The target is PTS sugar transporter subunit IIA from Anaerococcus, possibly just one domain of it.

Target sequence: MLSDILFLERMSKVDKVNDWETAIEIATKPLIDDESVKSEYVNDMISSINKYGPYIVIDDYIAIPHAISEENVNKQSMSLLSIKEPVDLLGNPVKLFIVLAPEDRDSHMQSLAELSELLMDEEKKDIFINGSLEEINELIKKGA

Starting nanobody, numbered sequentially along the chain: EVQLVESGGGLVQAGGSLRLSCVASGISLSVLRMAWYRQPPGNERDWVATILLRRTEYADSVKGRFTVSRDNAKNTLYLQMNSLEPEDTATYYCWDSLRLIWGQGTLVTVSS

Modelled complex:
Amino acid sequence: MLSDILFLERMSKVDKVNDWETAIEIATKPLIDDESVKSEYVNDMISSINKYGPYIVIDDYIAIPHAISEENVNKQSMSLLSIKEPVDLLGNPVKLFIVLAPEDRDSHMQSLAELSELLMDEEKKDIFINGSLEEINELIKKGA
Amino acid sequence: EVQLVESGGGLVQAGGSLRLSCVASGISLSVLRMAWYRQPPGNERDWVATILLRRTEYADSVKGRFTVSRDNAKNTLYLQMNSLEPEDTATYYCWDSLRLIWGQGTLVTVSS
């Protein structure tokens, strides 16, 4: 279930961030603090984006930073950073960073299916991008 | 072993059409972002098309001629190629951007 790996303590909201690398770092901090990932996972994600381009952008304003890193992911987890002012990610404006820390290449598929179903609904997508953390958490707990 | 398997390639005359398929084996097909690339003989792999959650994007060289789509029930990504030109001759690969894995490729040869 999405709500088992993404919940309020793993969510953050800020007004502005200087660049996408800092946004990923801020978004990942709750997972570092609870030891779901090592701090090096941030560098794994940034390196992957530098190598493959902005492949993490999945829709207007929404990115899902991730990397395949068996050594730096301790536990399947997700976190979320909502930003009021868009951040440039290699030519793509982003307001929502949802970090994905998979244990393997096929982990999280049910949680990603739940997330994708929520984001397909325009009203729910708007809540994810522009809503409060409590509103986002309510949507996740209700499910898709 | 987790892998993507492309099929549908072959020899076709210029002006003709082919439909490529990409089926995920051992895993579910990504619902968020997948892409097609192609590698012409003796050249680098070039981006062809991307399917995102809500939209598709195409390289200028194929826009209007190629259409990417997916069928989640069949766990399959498609590339419909129309009005083929000899310059479209290449090995075509699908790419799962979430898992950073490539398929094995399927060869398309377009004769003049």

Every structure and outcome here is a computed prediction, and no affinity has been measured.

## Step 1: positions 97 and 100

The binder's S97 packs against target Y55 and makes a backbone hydrogen bond to H66, while its L100 rests on target Y52 and Y55. What follows from S to G at position 97 and L to G at position 100?

Prediction: The variant is predicted to bind worse than the starting design, which remains the incumbent. No reliable pose emerges. Removing both side chains probably leaves the tyrosines uncovered.

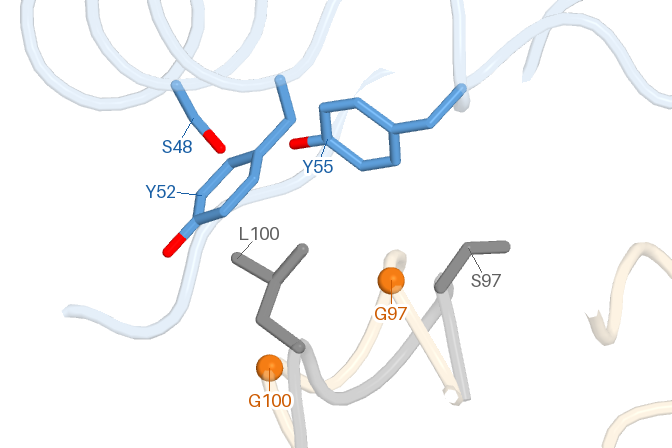
S to G at 97 and L to G at 100 are overlaid on the earlier pose near target Y52 and Y55, with old side chains gray, new ones orange and target residues blue. The close-ups each come from a single predicted structure, whose polar contacts are dashed; the text counts only contacts that most of the models share.

## Step 2: positions 55 and 97

Binder R55 forms salt bridges with target D59 and D60. What if R to K at position 55 accompanies S to G at position 97, beside target Y55?

Prediction: The predicted effect is neutral, and neither edit is kept. Binder K55 bridges only to D60, and G97 loses the tyrosine contact but keeps its backbone bond. Since glycine is tolerated here, losing L100 is the likelier culprit in step 1.

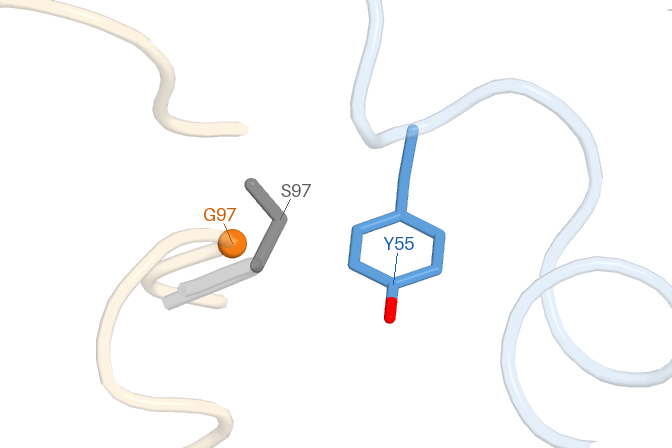
S to G at 97 is shown beside target Y55.

## Step 3: positions 29 and 54

Binder L29 has no steady contact. Binder R54 pairs with target D59 and E122 and bonds to the backbone of L119 and M120, though it lies near the like-charged K125. How do L to W at position 29 and R to E at position 54 fare?

Prediction: The pair is predicted to bind far worse, with no dependable pose, and is dropped. Glutamate is probably repelled by the target's acidic residues, although the bulky tryptophan may contribute.

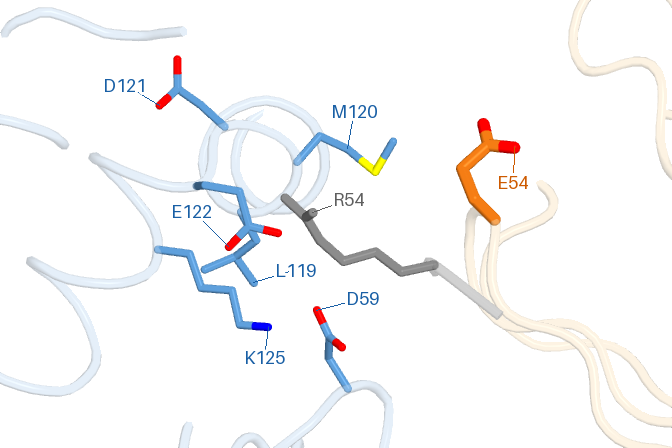
R to E at 54 is overlaid on the earlier pose near target D59, E122 and K125.

## Step 4: positions 52 and 53

Binder L52 lies against target I58, and binder L53 against L119 and M120. What comes of L to I at position 52 and L to K at position 53?

Prediction: The predicted effect is negative, so the incumbent stands. The pose is uncertain, but a charged lysine would plausibly sit poorly on this hydrophobic patch.

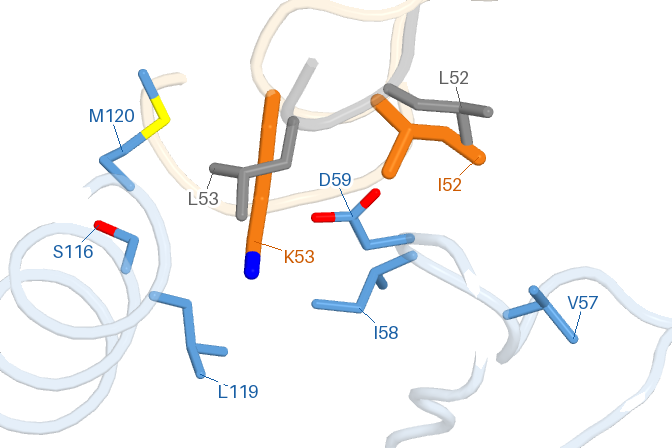
L to I at 52 and L to K at 53 are overlaid on the earlier pose near target I58, L119 and M120.

## Step 5: positions 99 and 101

Binder R99 touches target R105 and M109, bonds to the R105 backbone and forms a salt bridge with D106. Binder I101 also touches R105. What do R to K at position 99 and I to V at position 101 do?

Prediction: Predicted binding is about the same, and the edits are set aside. Binder K99 retains M109 and a hydrogen bond to R105, V101 only grazes R105, and L98 gains target I64. The lost D106 salt bridge seems dispensable.

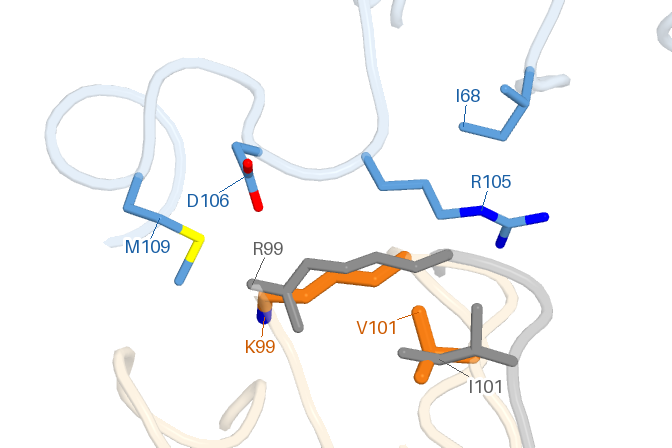
R to K at 99 and I to V at 101 are shown near target R105, D106 and M109.

## Step 6: positions 52 and 98

Binder L52 touches target I58, while binder L98 packs against H66 and bonds to it through the backbone. What happens with L to E at position 52 and L to I at position 98?

Prediction: Little change is predicted, and the incumbent stays. Binder E52 still touches I58, perhaps through its methylene groups, and I98 keeps the backbone bond while shifting onto L112. Binder I27 gains target M109 and binder R55 loses its D59 bridge, so the changes may cancel.

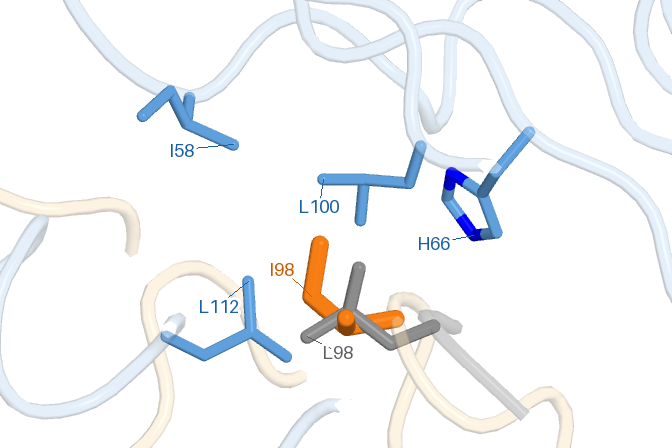
L to I at 98 is shown near target H66 and L112.

## Step 7: positions 54 and 100

Binder R54 pairs with target D59 and E122, and binder L100 covers Y52 and Y55. What about R to E at position 54 with L to F at position 100?

Prediction: The predicted effect is strongly negative, no convincing pose is found, and both edits are discarded. A second large loss with glutamate supports charge repulsion, leaving phenylalanine's own effect unknown.

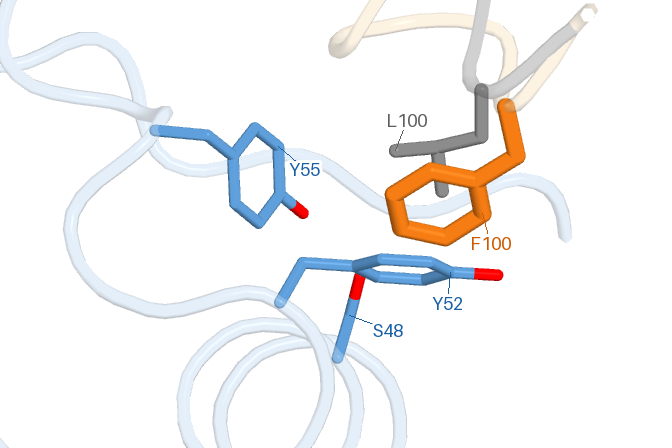
L to F at 100 is overlaid on the earlier pose near target Y52 and Y55.

## Step 8: positions 33 and 52

Binder R33 packs against target Y55 and bonds to the backbone of Y55 and V57. Binder L52 touches I58. Do R to Y at position 33 and L to M at position 52 matter?

Prediction: The variant is predicted to bind about as well, and is not adopted. Both new residues keep the packing, and binder L98 gains target M109, which may offset losing R33's hydrogen bonds and binder R55's bridge to D59.

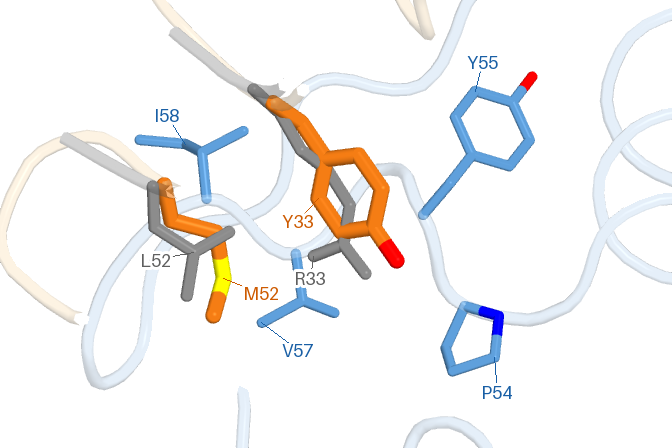
R to Y at 33 and L to M at 52 are shown near target Y55, V57 and I58.

## Step 9: positions 28 and 100

Binder S28 has no lasting contact, whereas binder L100 lies on target Y52 and Y55. Where do S to I at position 28 and L to T at position 100 lead?

Prediction: This pair is predicted to bind worse and is left behind. The pose is unreliable, as in every variant replacing L100. Leucine's shape probably suits the tyrosines, though it is never changed alone.

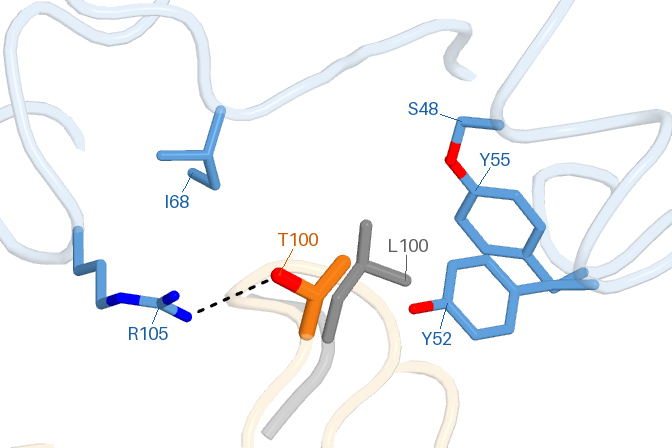
L to T at 100 is shown near target Y52 and Y55.

## Step 10: positions 28 and 99

Binder S28 makes no steady contact, and binder R99 engages target R105, D106 and M109. What results from S to R at position 28 and R to H at position 99?

Prediction: The predicted effect is positive, and this variant becomes the incumbent. Binder H99 gives up the salt bridge but hydrogen bonds with R105 and stays on M109. Binder L98 now reaches M109 too, and R28 brushes it. Fuller coverage of that methionine may explain the gain, which belongs to the pair.

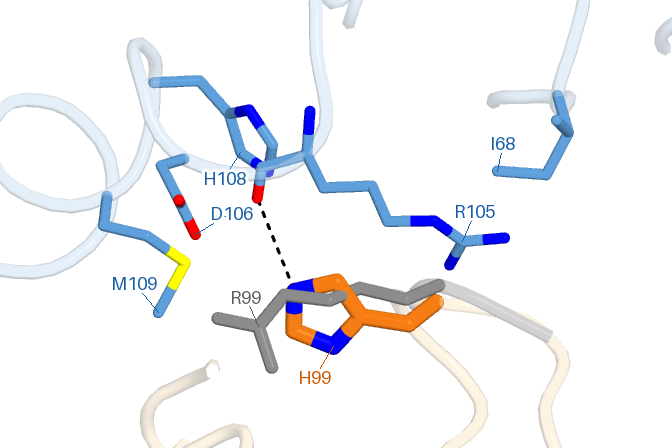
R to H at 99 is shown near target R105, D106 and M109.

## Step 11: positions 52 and 53

In the incumbent, L52 touches target I58, and L53 touches S116, L119 and M120. How about L to V at position 52 and L to M at position 53?

Prediction: The design is predicted to bind worse, so both leucines stay. Binder V52 keeps I58, and M53 spreads across I58, D59, L119 and M120. Despite small gains elsewhere, binder L98 loses its backbone bond to H66, suggesting a less favorable seating.

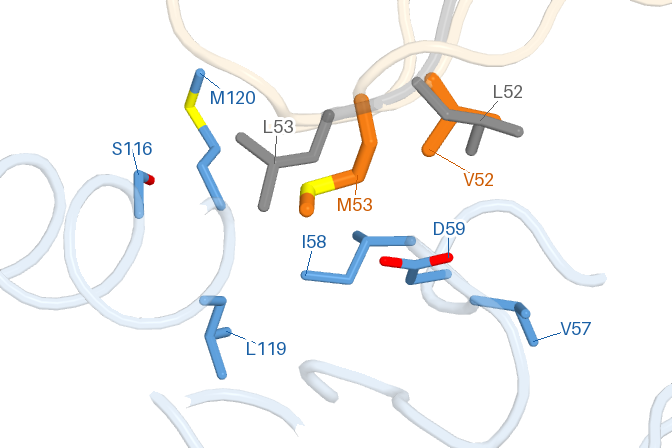
L to V at 52 and L to M at 53 are shown near target I58, L119 and M120.

## Step 12: positions 29 and 31

Binder L29 only grazes target M109, and binder V31 only grazes S116. What is the effect of L to I at position 29 and V to P at position 31?

Prediction: The pair is predicted to bind better and joins the incumbent. Binder I29 remains peripheral, but P31 packs against L112 and S116, and R28 settles onto M109, while R54 loses its D59 bridge. Proline may brace CDR1 against the target helix.

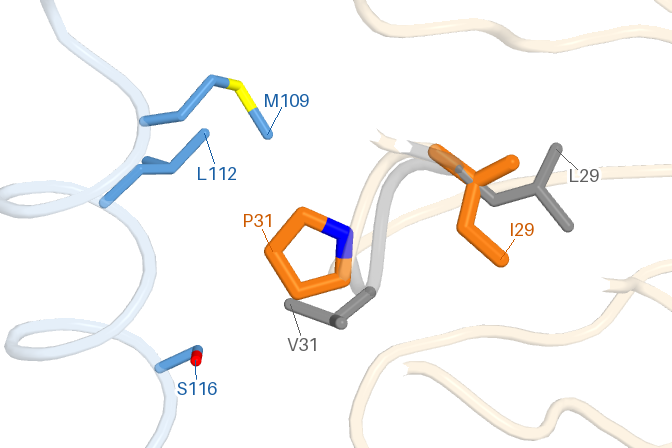
L to I at 29 and V to P at 31 are shown near target M109, L112 and S116.

## Step 13: positions 31 and 97

Binder P31 sits on target L112 and S116, and binder S97 meets Y55 and H66. What follows P to V at position 31 and S to V at position 97?

Prediction: A large negative effect is predicted, and the incumbent holds. Binder V97 keeps serine's contacts and R54 gains hydrogen bonds, but CDR1 shifts: V31 loses L112, I27 loses R105, and L32 trades I64 and L112 for S116. Losing proline probably matters, and a branched residue at 97 may add crowding.

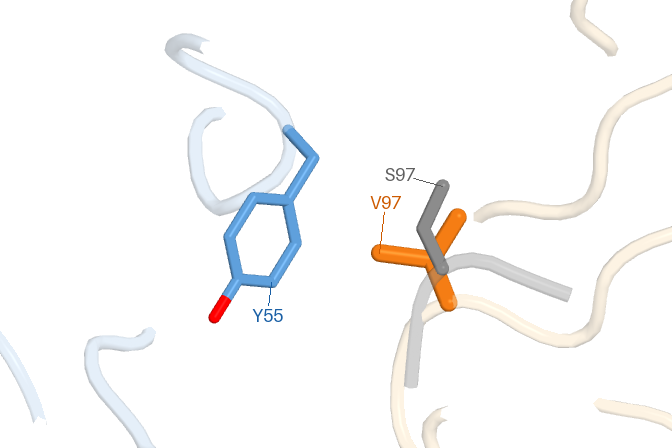
S to V at 97 is shown beside target Y55.

## Step 14: positions 31 and 54

Binder P31 contacts target L112 and S116. Binder R54 touches D59, M120 and K125 and pairs with E122. How do P to I at position 31 and R to S at position 54 compare?

Prediction: They are predicted to bind worse and are not retained. Binder S54 hydrogen bonds to D59, but I31 loses L112, I27 loses R105 and H99 loses M109. The echo of step 13 points tentatively to the missing proline.

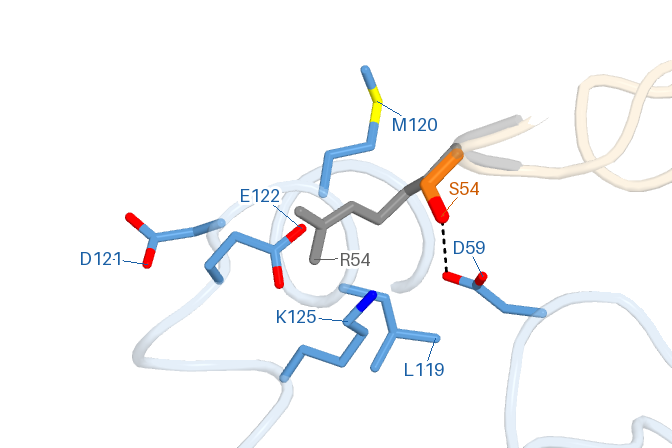
R to S at 54 is shown near target D59, E122 and K125.

## Step 15: positions 97 and 101

Binder S97 meets target Y55 and H66, while binder I101 scarcely reaches R105. What do S to A at position 97 and I to L at position 101 bring?

Prediction: The predicted effect is negligible, leaving the incumbent unchanged. Binder A97 touches its partners only lightly, and L101 has no steady contact. Position 97 apparently accepts small residues, and 101 seems peripheral.

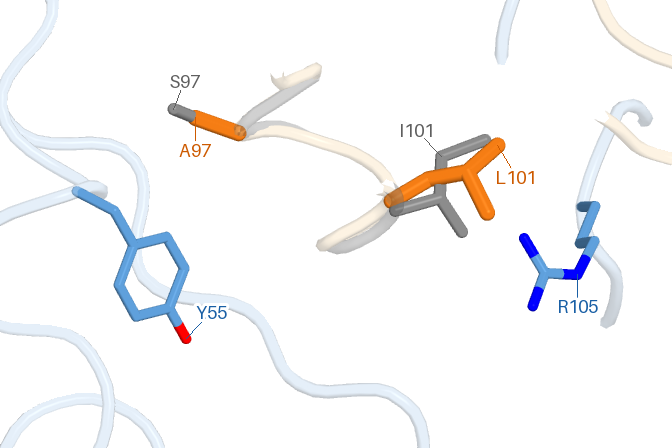
S to A at 97 and I to L at 101 are shown near target Y55 and R105.

## Step 16: positions 28 and 52

Binder R28 rests on target M109, and binder L52 on I58. What happens after R to W at position 28 and L to N at position 52?

Prediction: The variant is predicted to bind far worse and is dropped. Both new residues barely reach their partners, binder L53 loses L119 and its backbone bond with I58, and R54 leaves D59. Short, polar asparagine may support this loop poorly, though tryptophan could share the blame.

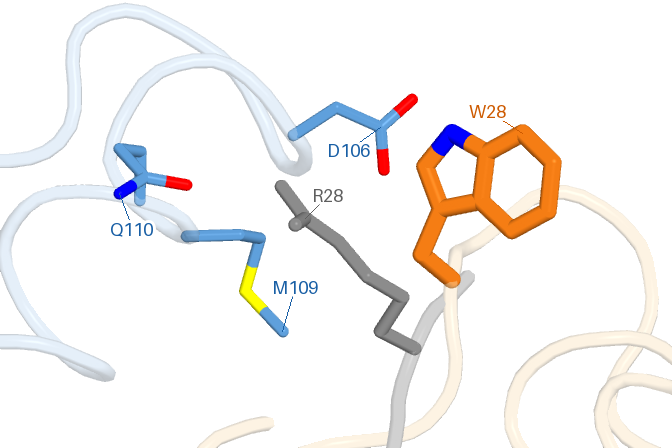
R to W at 28 is shown near target D106, M109 and Q110.

## Step 17: positions 29 and 54

Binder I29 brushes target M109. Binder R54 touches D59 and M120 and pairs with E122, close to the positive K125. What comes of I to P at position 29 and R to T at position 54?

Prediction: The predicted effect is positive, and both edits are kept. Binder T54 hydrogen bonds to D59 and packs against it. Binder L53 gains D59 and L100 gains I68, though L32 loses L112. Threonine may help by avoiding repulsion from K125, but serine shares that feature and its variant fared worse, so threonine's extra packing or the prolines at 29 and 31 may also matter.

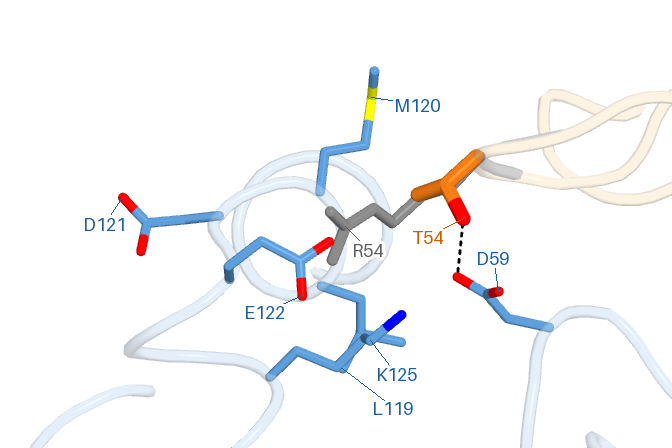
R to T at 54 is shown near target D59, E122 and K125.

## What the predictions favor

The best design comes from step 17 and carries R28, P29, P31, T54 and H99. It is predicted to bind far better than the start, with a confidently modelled interface.

Final sequence: EVQLVESGGGLVQAGGSLRLSCVASGIRPSPLRMAWYRQPPGNERDWVATILLTRTEYADSVKGRFTVSRDNAKNTLYLQMNSLEPEDTATYYCWDSLHLIWGQGTLVTVSS

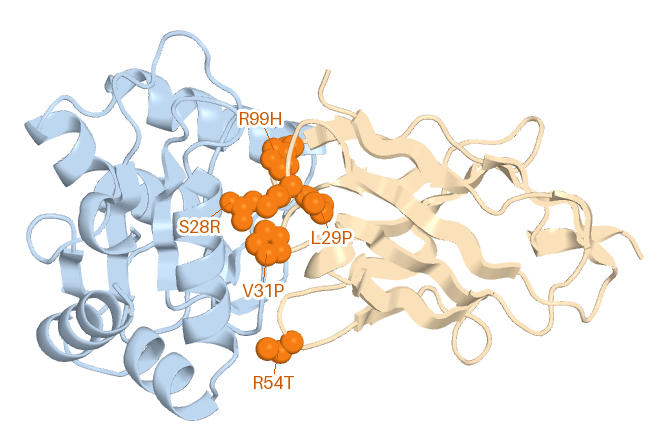
The final complex shows the target in pale blue and the binder in pale orange, with side chains that differ from the start as orange spheres.

The predictions favor hydrophobic cover on three target patches. Binder W95 and L100 cover Y52, with L100 also reaching Y55 and I68. Binder L32, L52 and L53 surround I58, with L53 extending to L119 and M120. Binder R28, L98 and H99 gather on M109. Backbone bonds from binder 97 and 98 to target H66, and from 53 to I58, accompany this packing.

At target D59 and D60, the predictions favor threonine at binder 54 and a positive residue at 55. They also favor a small residue at 97 and proline at 31, and perhaps at 29. Neither proline has a firm contact in the final model, so they may act through loop shape.

They disfavor glutamate at 54 and replacing P31, L53 or L100. Position 52 tolerates methionine or glutamate, while variants with isoleucine, valine or asparagine there are predicted to bind worse. Because every edit comes paired with another, each single-position preference remains an inference.